# Side-chain changes in a minibinder against a dirigent protein

The target was a dirigent protein from Mesangiospermae.

Target sequence: MAPFKTSFTILAAFFSLTFLTTIKSETLFARELSAPDQFGLKTEKMTHLRFYLHDIVTAQHPTAVPVAQAATTNTSSTSFGLVLVIDDPLTVGPDLNSTLVGRAQGMFVMSSQSEVSLTMMMNLVFTEGAYKGSTLSVLAQNLVLKNPRELAIVGGTGVFRFARGYIQLRTHTINMTTLNAIVKYDAYALHY

Starting binder sequence: SKEAEYRAQLAKLASHLSFLNAFIRAFIKAGPGQFDDLLAFAQRSYKKTKKEYNRVARLLKAAQ

Folding the sequences together gives this model.
């Protein structure tokens, strides 16, 4: 009785260990992790970033370029269907010559048939200062003529890993000859 | 070619007029008091851009 029970227990423990080892060894794509704090996810903080985005449509070197439109875009009352690719500088002050802190990179889509509205899909890429090499990710509606209007922060990288939050936008200036714009950004990022 | 250059200019001017028209319509819809200066500015810009469009369109016709 004792040798049989001992042998069964050892065999069961061996089988369990072999099974667990096999699962780990054969799971090359994914595994669950048990302790999120191993990845630096401890105390959340809120970071406020203020900068000015420069959307330069008409210049020798534009930062915003049209790349696609619908057949009906030029007759639409809202330019519906227009797609622009952007690489817009982000500066500390409203003057383009003030200190550069990053760039907004992605695309703007004129996405409403009834009002002047953008869908914005972009990364705020910080290239100077304390957040150099980090990004915030934006997927949001921009009701261009509202002051303020709000964008969602849906993620980030670097110091902003797992970021969420919002951005309040206020148009600083718009030139109706060139269609160039300067927009004040107040971003509130919740991250670790 | 001159013809290709004029066609490219007309495409840019047409897009610019489309943007101006969208903003002008939106400023009018917002009503008086909110965008009065921008509306006036946009209307002046539309007139200037339309004149340039018509000038280039005439040059294209003459080059054909």
């Amino acid at each position: 009785m004792a040798p049989f029970k001992t042998s069964f227990t050892i065999l069961a423990a061996f089988f369990s260990l072999t099974f667990l080892t096999t699962i780990k060894s054969e799971t090359l794509f994914a595994r669950e992790l048990s302790a999120p704090d191993q990845f630096g996810l401890k105390t959340e903080k809120m970071t406020h970033l203020r900068f000015y985005l420069h959307d330069i449509v008409t210049a020798q070197h534009p930062t915003a370029v049209p790349v696609a439109q619908a057949a009906t875009t030029n007759t639409s009352s809202t330019s519906f269907g227009l797609v622009l690719v952007i690489d817009d500088p982000l500066t500390v002050g409203p003057d383009l010559n003030s200190t550069l802190v990053g760039r907004a990179q992605g695309m703007f889509v004129m996405s409403s048939q009834s009002e002047v509205s953008l869908t914005m899909m972009m990364n705020l890429v910080f290239t100077e200062g304390a957040y150099k090499g980090s990004t915030l990710s934006v997927l949001a509606q921009n009701l261009v003529l509202k002051n303020p209007r709000e964008l969602a922060i849906v993620g980030g990288t670097g110091v902003f890993r797992f970021a969420r939050g919002y951005i309040q936008l206020r148009t600083h200036t718009i030139n109706m000859t060139t269609l160039n714009a300067i927009v004040k950004y107040d971003a509130y990022a919740l991250h670790y | 070619s001159k013809e290709a250059e004029y066609r490219a200019q007309l495409a840019k001017l047409a897009s610019h007029l489309s943007f101006l028209n969208a903003f002008i319509r939106a400023f009018i819809k917002a009503g008086p008091g909110q965008f009065d200066d921008l509306l006036a500015f946009a209307q002046r810009s539309y007139k200037k851009t339309k004149k340039e469009y018509n000038r280039v369109a005439r040059l294209l016709k003459a080059a054909q």

All structures and outcomes described here are model predictions, and none has been tested in an experiment.

## Step 1: F27Q

F27Q, in the binder's first helix, underperformed the starting design by a wide margin in silico. The phenylalanine had rested against the target's L145 and M176, whereas the glutamine variant could not be placed with confidence. A polar amide was probably a poor partner for two hydrophobic side chains. The starting design remained the reference, the best design so far.

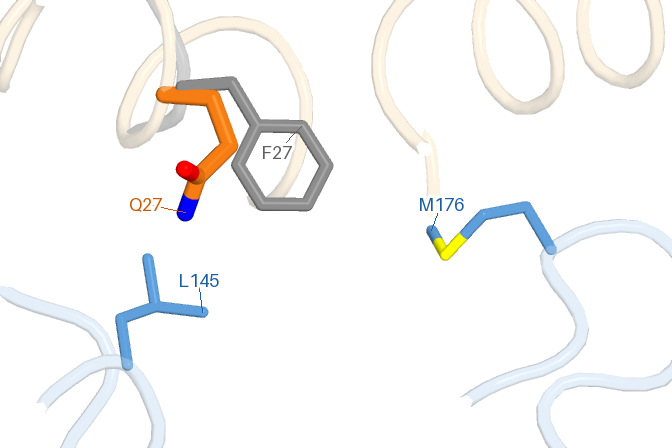
F27Q laid onto the earlier pose, with the old side chain gray, the new one orange and target residues L145 and M176 blue. Only one of the repeated predictions is pictured each time, with dashes for its possible hydrogen bonds; the text follows the consensus of the predictions, so the two can differ.

## Step 2: S18E

Also in helix 1, S18E badly underperformed the reference. Serine had hydrogen-bonded to the target's S79 and T73 backbone while touching its N74. With glutamate no reliable pose emerged, which suggested that this polar niche could not accommodate a longer, charged side chain.

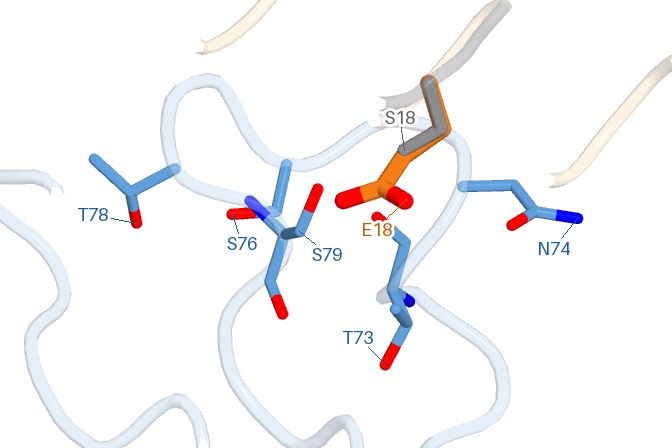
S18E superimposed on the earlier pose, beside target residues T73, N74, S76, T78 and S79.

## Step 3: F41E

In helix 2, F41E greatly outperformed the reference in silico and took its place. The ring had lain along the target's N175, M176 and T177. Glutamate kept the contact with M176 and added a hydrogen bond to its backbone. Elsewhere, binder F19 reached target L84, and binder S18 lost touch with target N74. This stretch of target loop may have preferred a polar partner to a bulky ring.

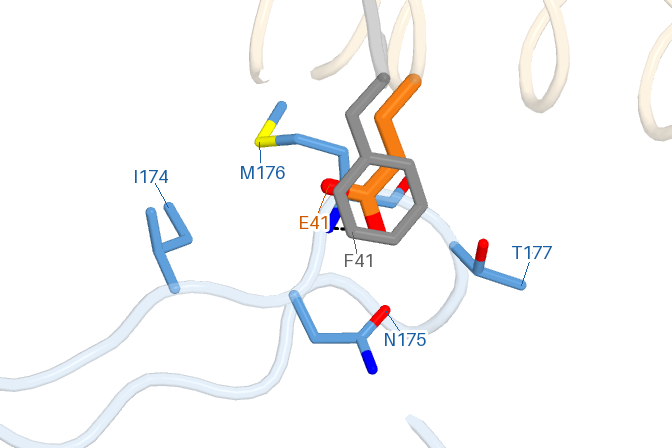
F41E beside target residues I174, N175, M176 and T177.

## Step 4: S18T

The helix 1 mutation S18T performed on a par with the reference and was not kept. Serine had made two hydrogen bonds to target S79. Threonine retained the one from its backbone, leaned on the target's T73 and S79, and hydrogen-bonded to its N74. Either small hydroxyl side chain apparently suited the niche.

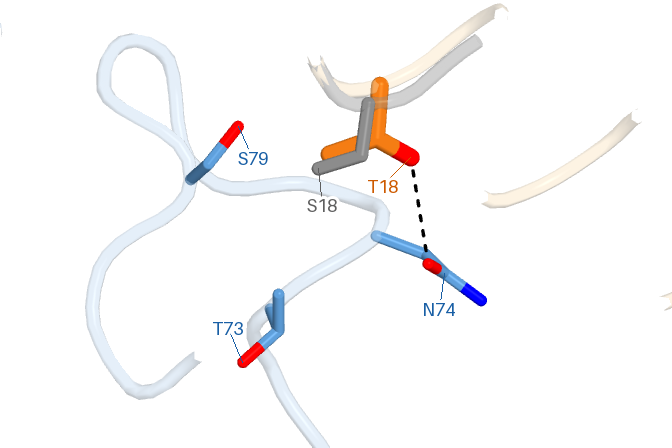
S18T with target residues T73, N74 and S79.

## Step 5: S45L

With S45L in helix 2, the design underperformed heavily in silico. Serine's hydrogen bond to the backbone of target M176 gave way to leucine packing against M176 and T177. Helix 1 was affected too: binder H16 gained a bond to the target's M176 backbone but left T178, and binder F19 lost target L84 and M110. Leucine's bulk may have disturbed how both helices sat.

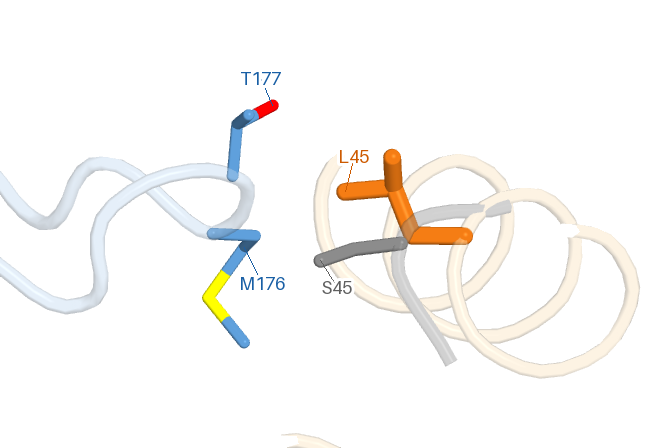
S45L next to target residues M176 and T177.

## Step 6: H16I and F19Y

Made together in helix 1, H16I and F19Y underperformed the reference. Histidine had bonded to the target's T177 backbone and touched T178 and L179, of which isoleucine kept only L179. Tyrosine preserved the ring's contacts with target L82, M110 and L179, lost L84, and bonded through its backbone to S79.

Binder S15 and E41 gained hydrogen bonds, but binder L20 and L38 both came away from target M176. The lost packing may have outweighed the new bonds, although neither mutation could be blamed individually.

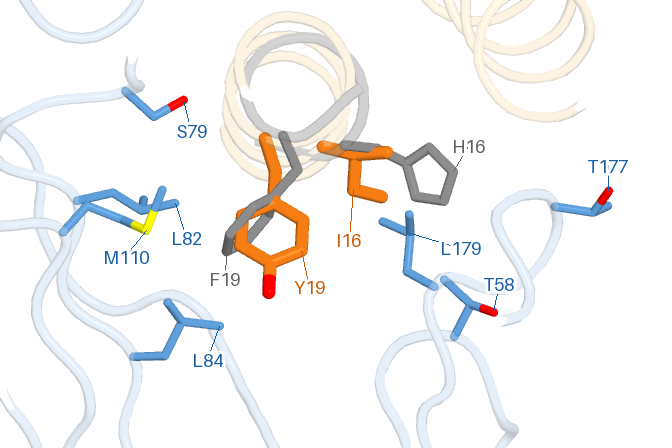
H16I and F19Y among target residues including S79, L82, L84, M110, T177 and L179.

## Step 7: F19M and A26G

The helix 1 pair F19M and A26G outperformed the reference in silico, and both were carried forward. Methionine held on to target L82 and L179 while giving up the ring's contacts with L84 and M110. Binder position 26 only grazed target V116 and L145, before and after.

Binder F23 exchanged target V116 for L179, binder K29 bonded to the backbone of target S114, and binder S18 regained target N74. Slimmer side chains may have let the helix settle differently, but their contributions could not be separated.

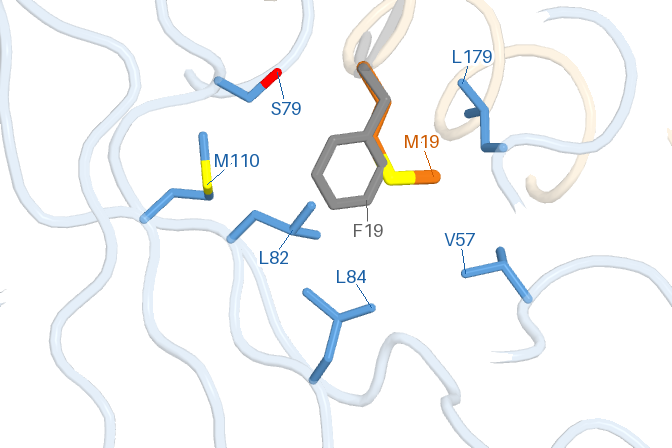
F19M amid target residues V57, S79, L82, L84, M110 and L179.

## Step 8: F23Y

F23Y made no appreciable difference, so the reference stood. From helix 1, phenylalanine had contacted a hydrophobic cluster formed by the target's V144, L145, I174, M176 and L179. Tyrosine kept all but V144, suggesting that the ring did the work and the hydroxyl added little.

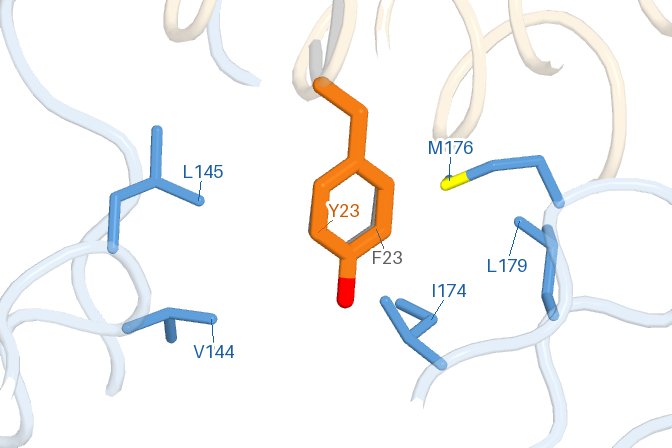
F23Y against target residues V144, L145, I174, M176 and L179.

## Step 9: A22E

A22E, in helix 1, underperformed by a large margin in silico. Alanine had sat against target T78, but glutamate lay against S77 and the binder shifted. Binder H16 lost its hold on target T177, T178 and L179, bonding to the M176 backbone instead. New contacts from binder F23 and F35 did not compensate. The space beside T78 probably had room for little more than a methyl group.

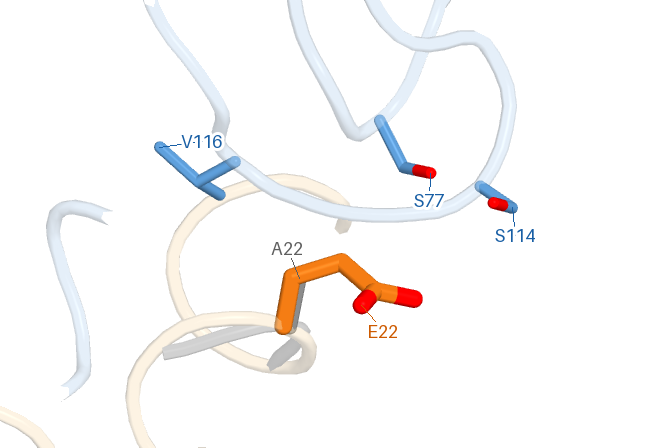
A22E with the old binder laid onto the new pose, near target residues S77, S114 and V116.

## Step 10: A22E and R25P

Combining A22E with R25P gave a design that severely underperformed the reference. The original alanine and arginine had touched target T78 and S77 respectively, and the variant had no dependable pose. Proline may have distorted helix 1, but A22E alone had already been very costly, so proline's share was unclear.

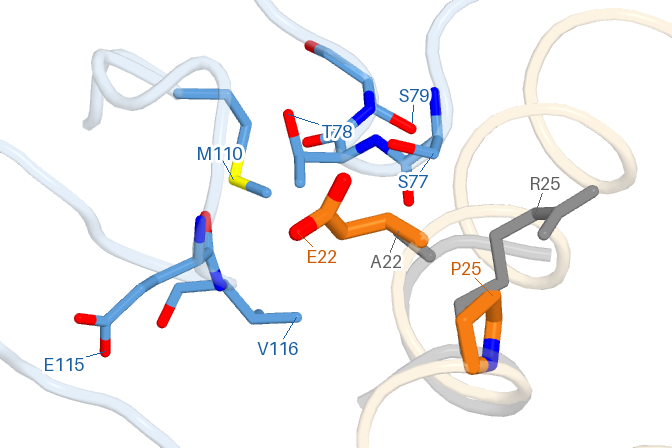
A22E and R25P overlaid on the earlier pose, with target residues including S77, T78 and S79.

## Step 11: A11F

Earlier in helix 1, A11F outperformed the reference in silico and was retained. Alanine had made no consistent contact, whereas phenylalanine lay across the target's strand residues P66, V67, A68 and Q69. Binder S15 also engaged target P66 and Q69, and binder N21 bonded to the backbone of target S76. Binder S18 lost its contact with target N74 and its backbone bond to S79. The ring seemed to extend the interface onto a surface beyond alanine's reach.

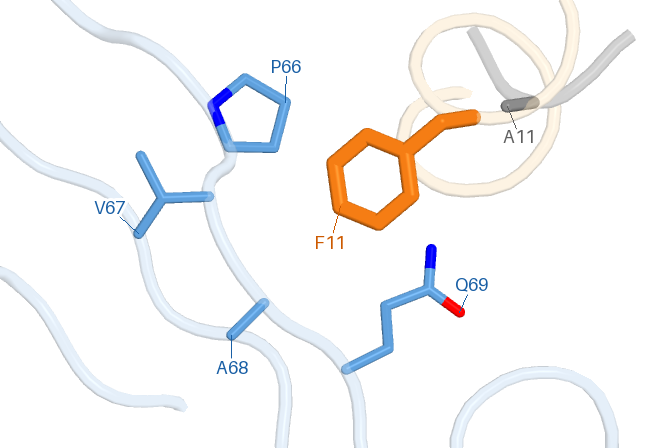
A11F alongside target residues P66, V67, A68 and Q69.

## Step 12: F23Y and R25N

F23Y with R25N, both in helix 1, came out level with the reference, and neither was kept. Tyrosine stayed in the target's hydrophobic cluster, this time missing I174. Asparagine preserved arginine's contact with target S77 and added a bond to its backbone, so a long, positive side chain did not appear necessary there.

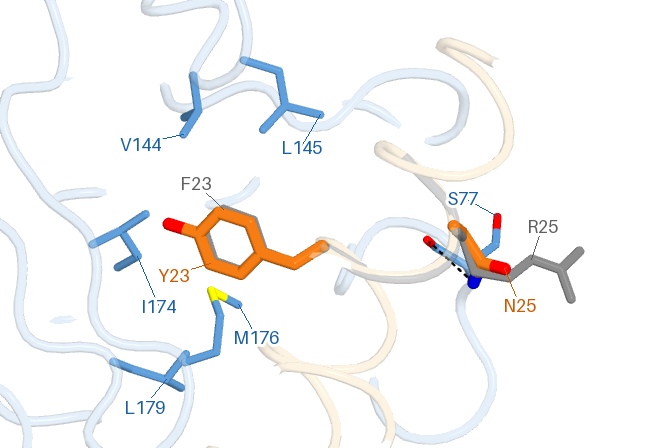
F23Y and R25N with target residues S77, V144, L145, I174, M176 and L179.

## Step 13: H16F

In silico, H16F roughly matched the reference, which was left unchanged. Phenylalanine gave up histidine's bond to the target's T177 backbone, kept T178 and L179, and added V57. Further along helix 1, binder M19 gained target L84 and binder K29 lost its salt bridge to target E115. Extra packing may have offset the lost polar interactions.

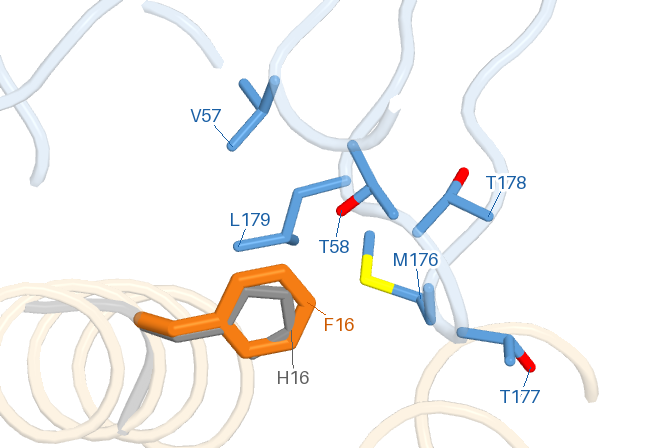
H16F near target residues V57, T58, M176, T177, T178 and L179.

## Step 14: H16K

H16K neither outperformed nor underperformed the reference to any real extent and was set aside. Like histidine, lysine bonded to the target's T177 backbone and touched L179, although it missed T178. Its amine and aliphatic stem could plausibly cover both of histidine's roles.

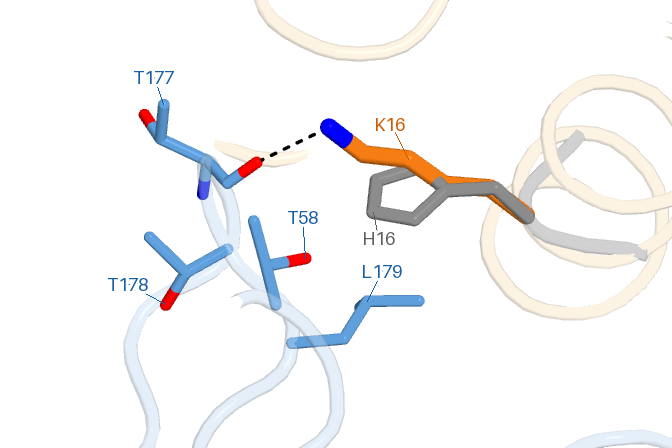
H16K beside target residues T58, T177, T178 and L179.

## Step 15: L38F and S45A

The helix 2 mutations L38F and S45A together left performance about the same and were not adopted. Phenylalanine touched target I174 and M176 just as leucine had. Alanine lost serine's bond to the target's M176 backbone and rested on T177. Unless the two mutations offset each other, that bond was dispensable, which pointed to size as the trouble with S45L.

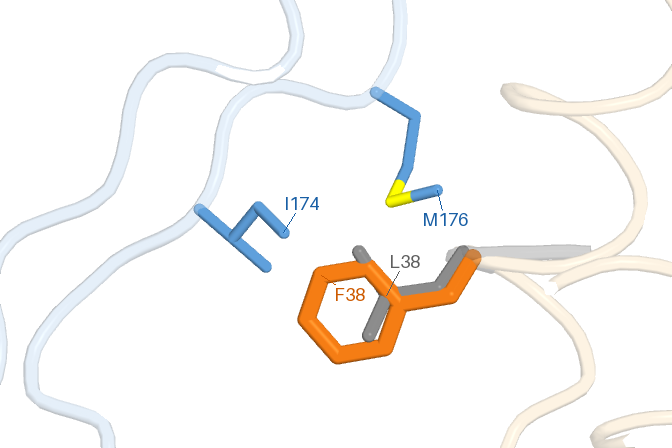
L38F against target residues I174 and M176.

## Step 16: M19Q

Back in helix 1, M19Q was comparable to the reference in silico, and methionine stayed. Glutamine reached the same target residues, L82 and L179, although binder S15 lost its bond to target Q69. Being similar in length to methionine, it could probably supply similar packing despite its polar tip.

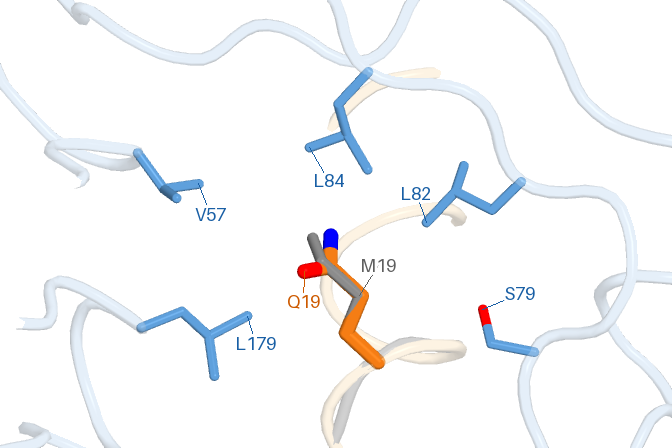
M19Q among target residues V57, S79, L82, L84 and L179.

## Step 17: M19N

The M19N variant underperformed the reference. Asparagine lost methionine's contacts with target L82 and L179. The binder backbone at positions 18 and 19 gained bonds to target S79, while binder S15 again lost its bond to target Q69. Since glutamine had been tolerated, the likely problem was a side chain too short to reach the leucines.

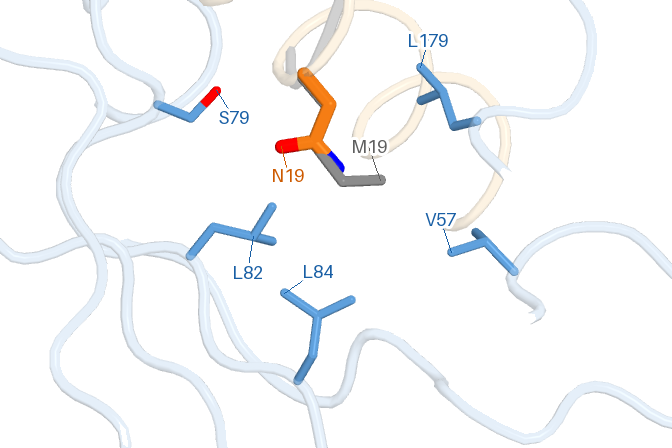
M19N with target residues V57, S79, L82, L84 and L179.

## Step 18: A22K

A22K, in helix 1, strongly underperformed the reference in silico. Lysine abandoned alanine's contact with target T78, touching S77 and bonding to S79 and the S76 backbone. The binder moved, and despite some new contacts elsewhere, its F11 came off target P66, V67 and A68. Both charges had now displaced the binder from this position, making bulk the likelier cause.

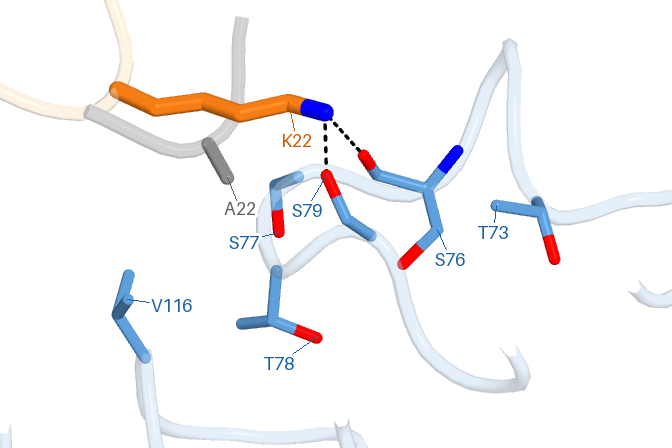
A22K near target residues T73, S76, S77, T78, S79 and V116.

## The design with A11F, F19M, A26G and F41E

The best design overall was the reference established in step 11, carrying A11F, F19M, A26G and F41E. It far outperformed the starting design in silico, and its interface was predicted with confidence.

Final binder sequence: SKEAEYRAQLFKLASHLSMLNAFIRGFIKAGPGQFDDLLAEAQRSYKKTKKEYNRVARLLKAAQ

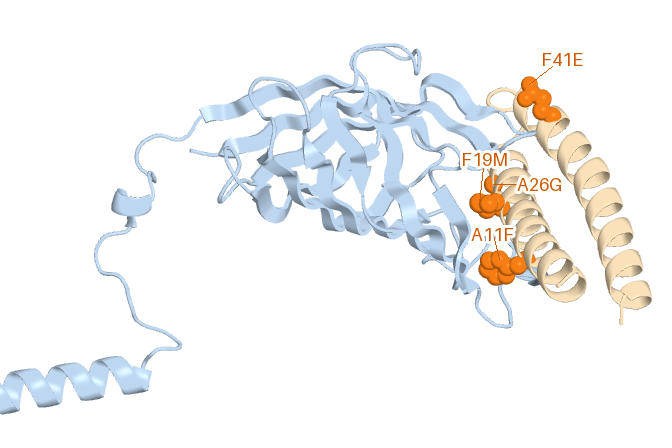
The whole final complex, with the target pale blue, the binder pale orange and the side chains that differ from the start as orange spheres.

## What this target wants from a binder

The predictions favored an interface carried mainly by binder helix 1, with aromatic rings at three positions. Phenylalanine at 11 covered the target strand from P66 to Q69, phenylalanine or tyrosine at 23 occupied the cluster around target L145 and M176, and phenylalanine at 27 met the same two residues. Position 19 appeared to need enough length to reach target L82 and L179, as methionine and glutamine did. Methionine's advantage over phenylalanine was seen only together with glycine at 26.

Facing the target's T73 to S79 segment, the models preferred small binder residues: serine or threonine at 18 and alanine at 22. Binder position 16 accepted histidine, phenylalanine or lysine, and 25 tolerated asparagine alongside F23Y. On helix 2, beside target M176, they favored glutamate over phenylalanine at 41 and a small residue at 45.

The changes to avoid in the binder were long, charged side chains at 18 or 22, leucine at 45, glutamine at 27, asparagine at 19, and the H16I and F19Y pair. In these predictions, added hydrogen bonds generally did not make up for a displaced pose or the loss of central hydrophobic packing.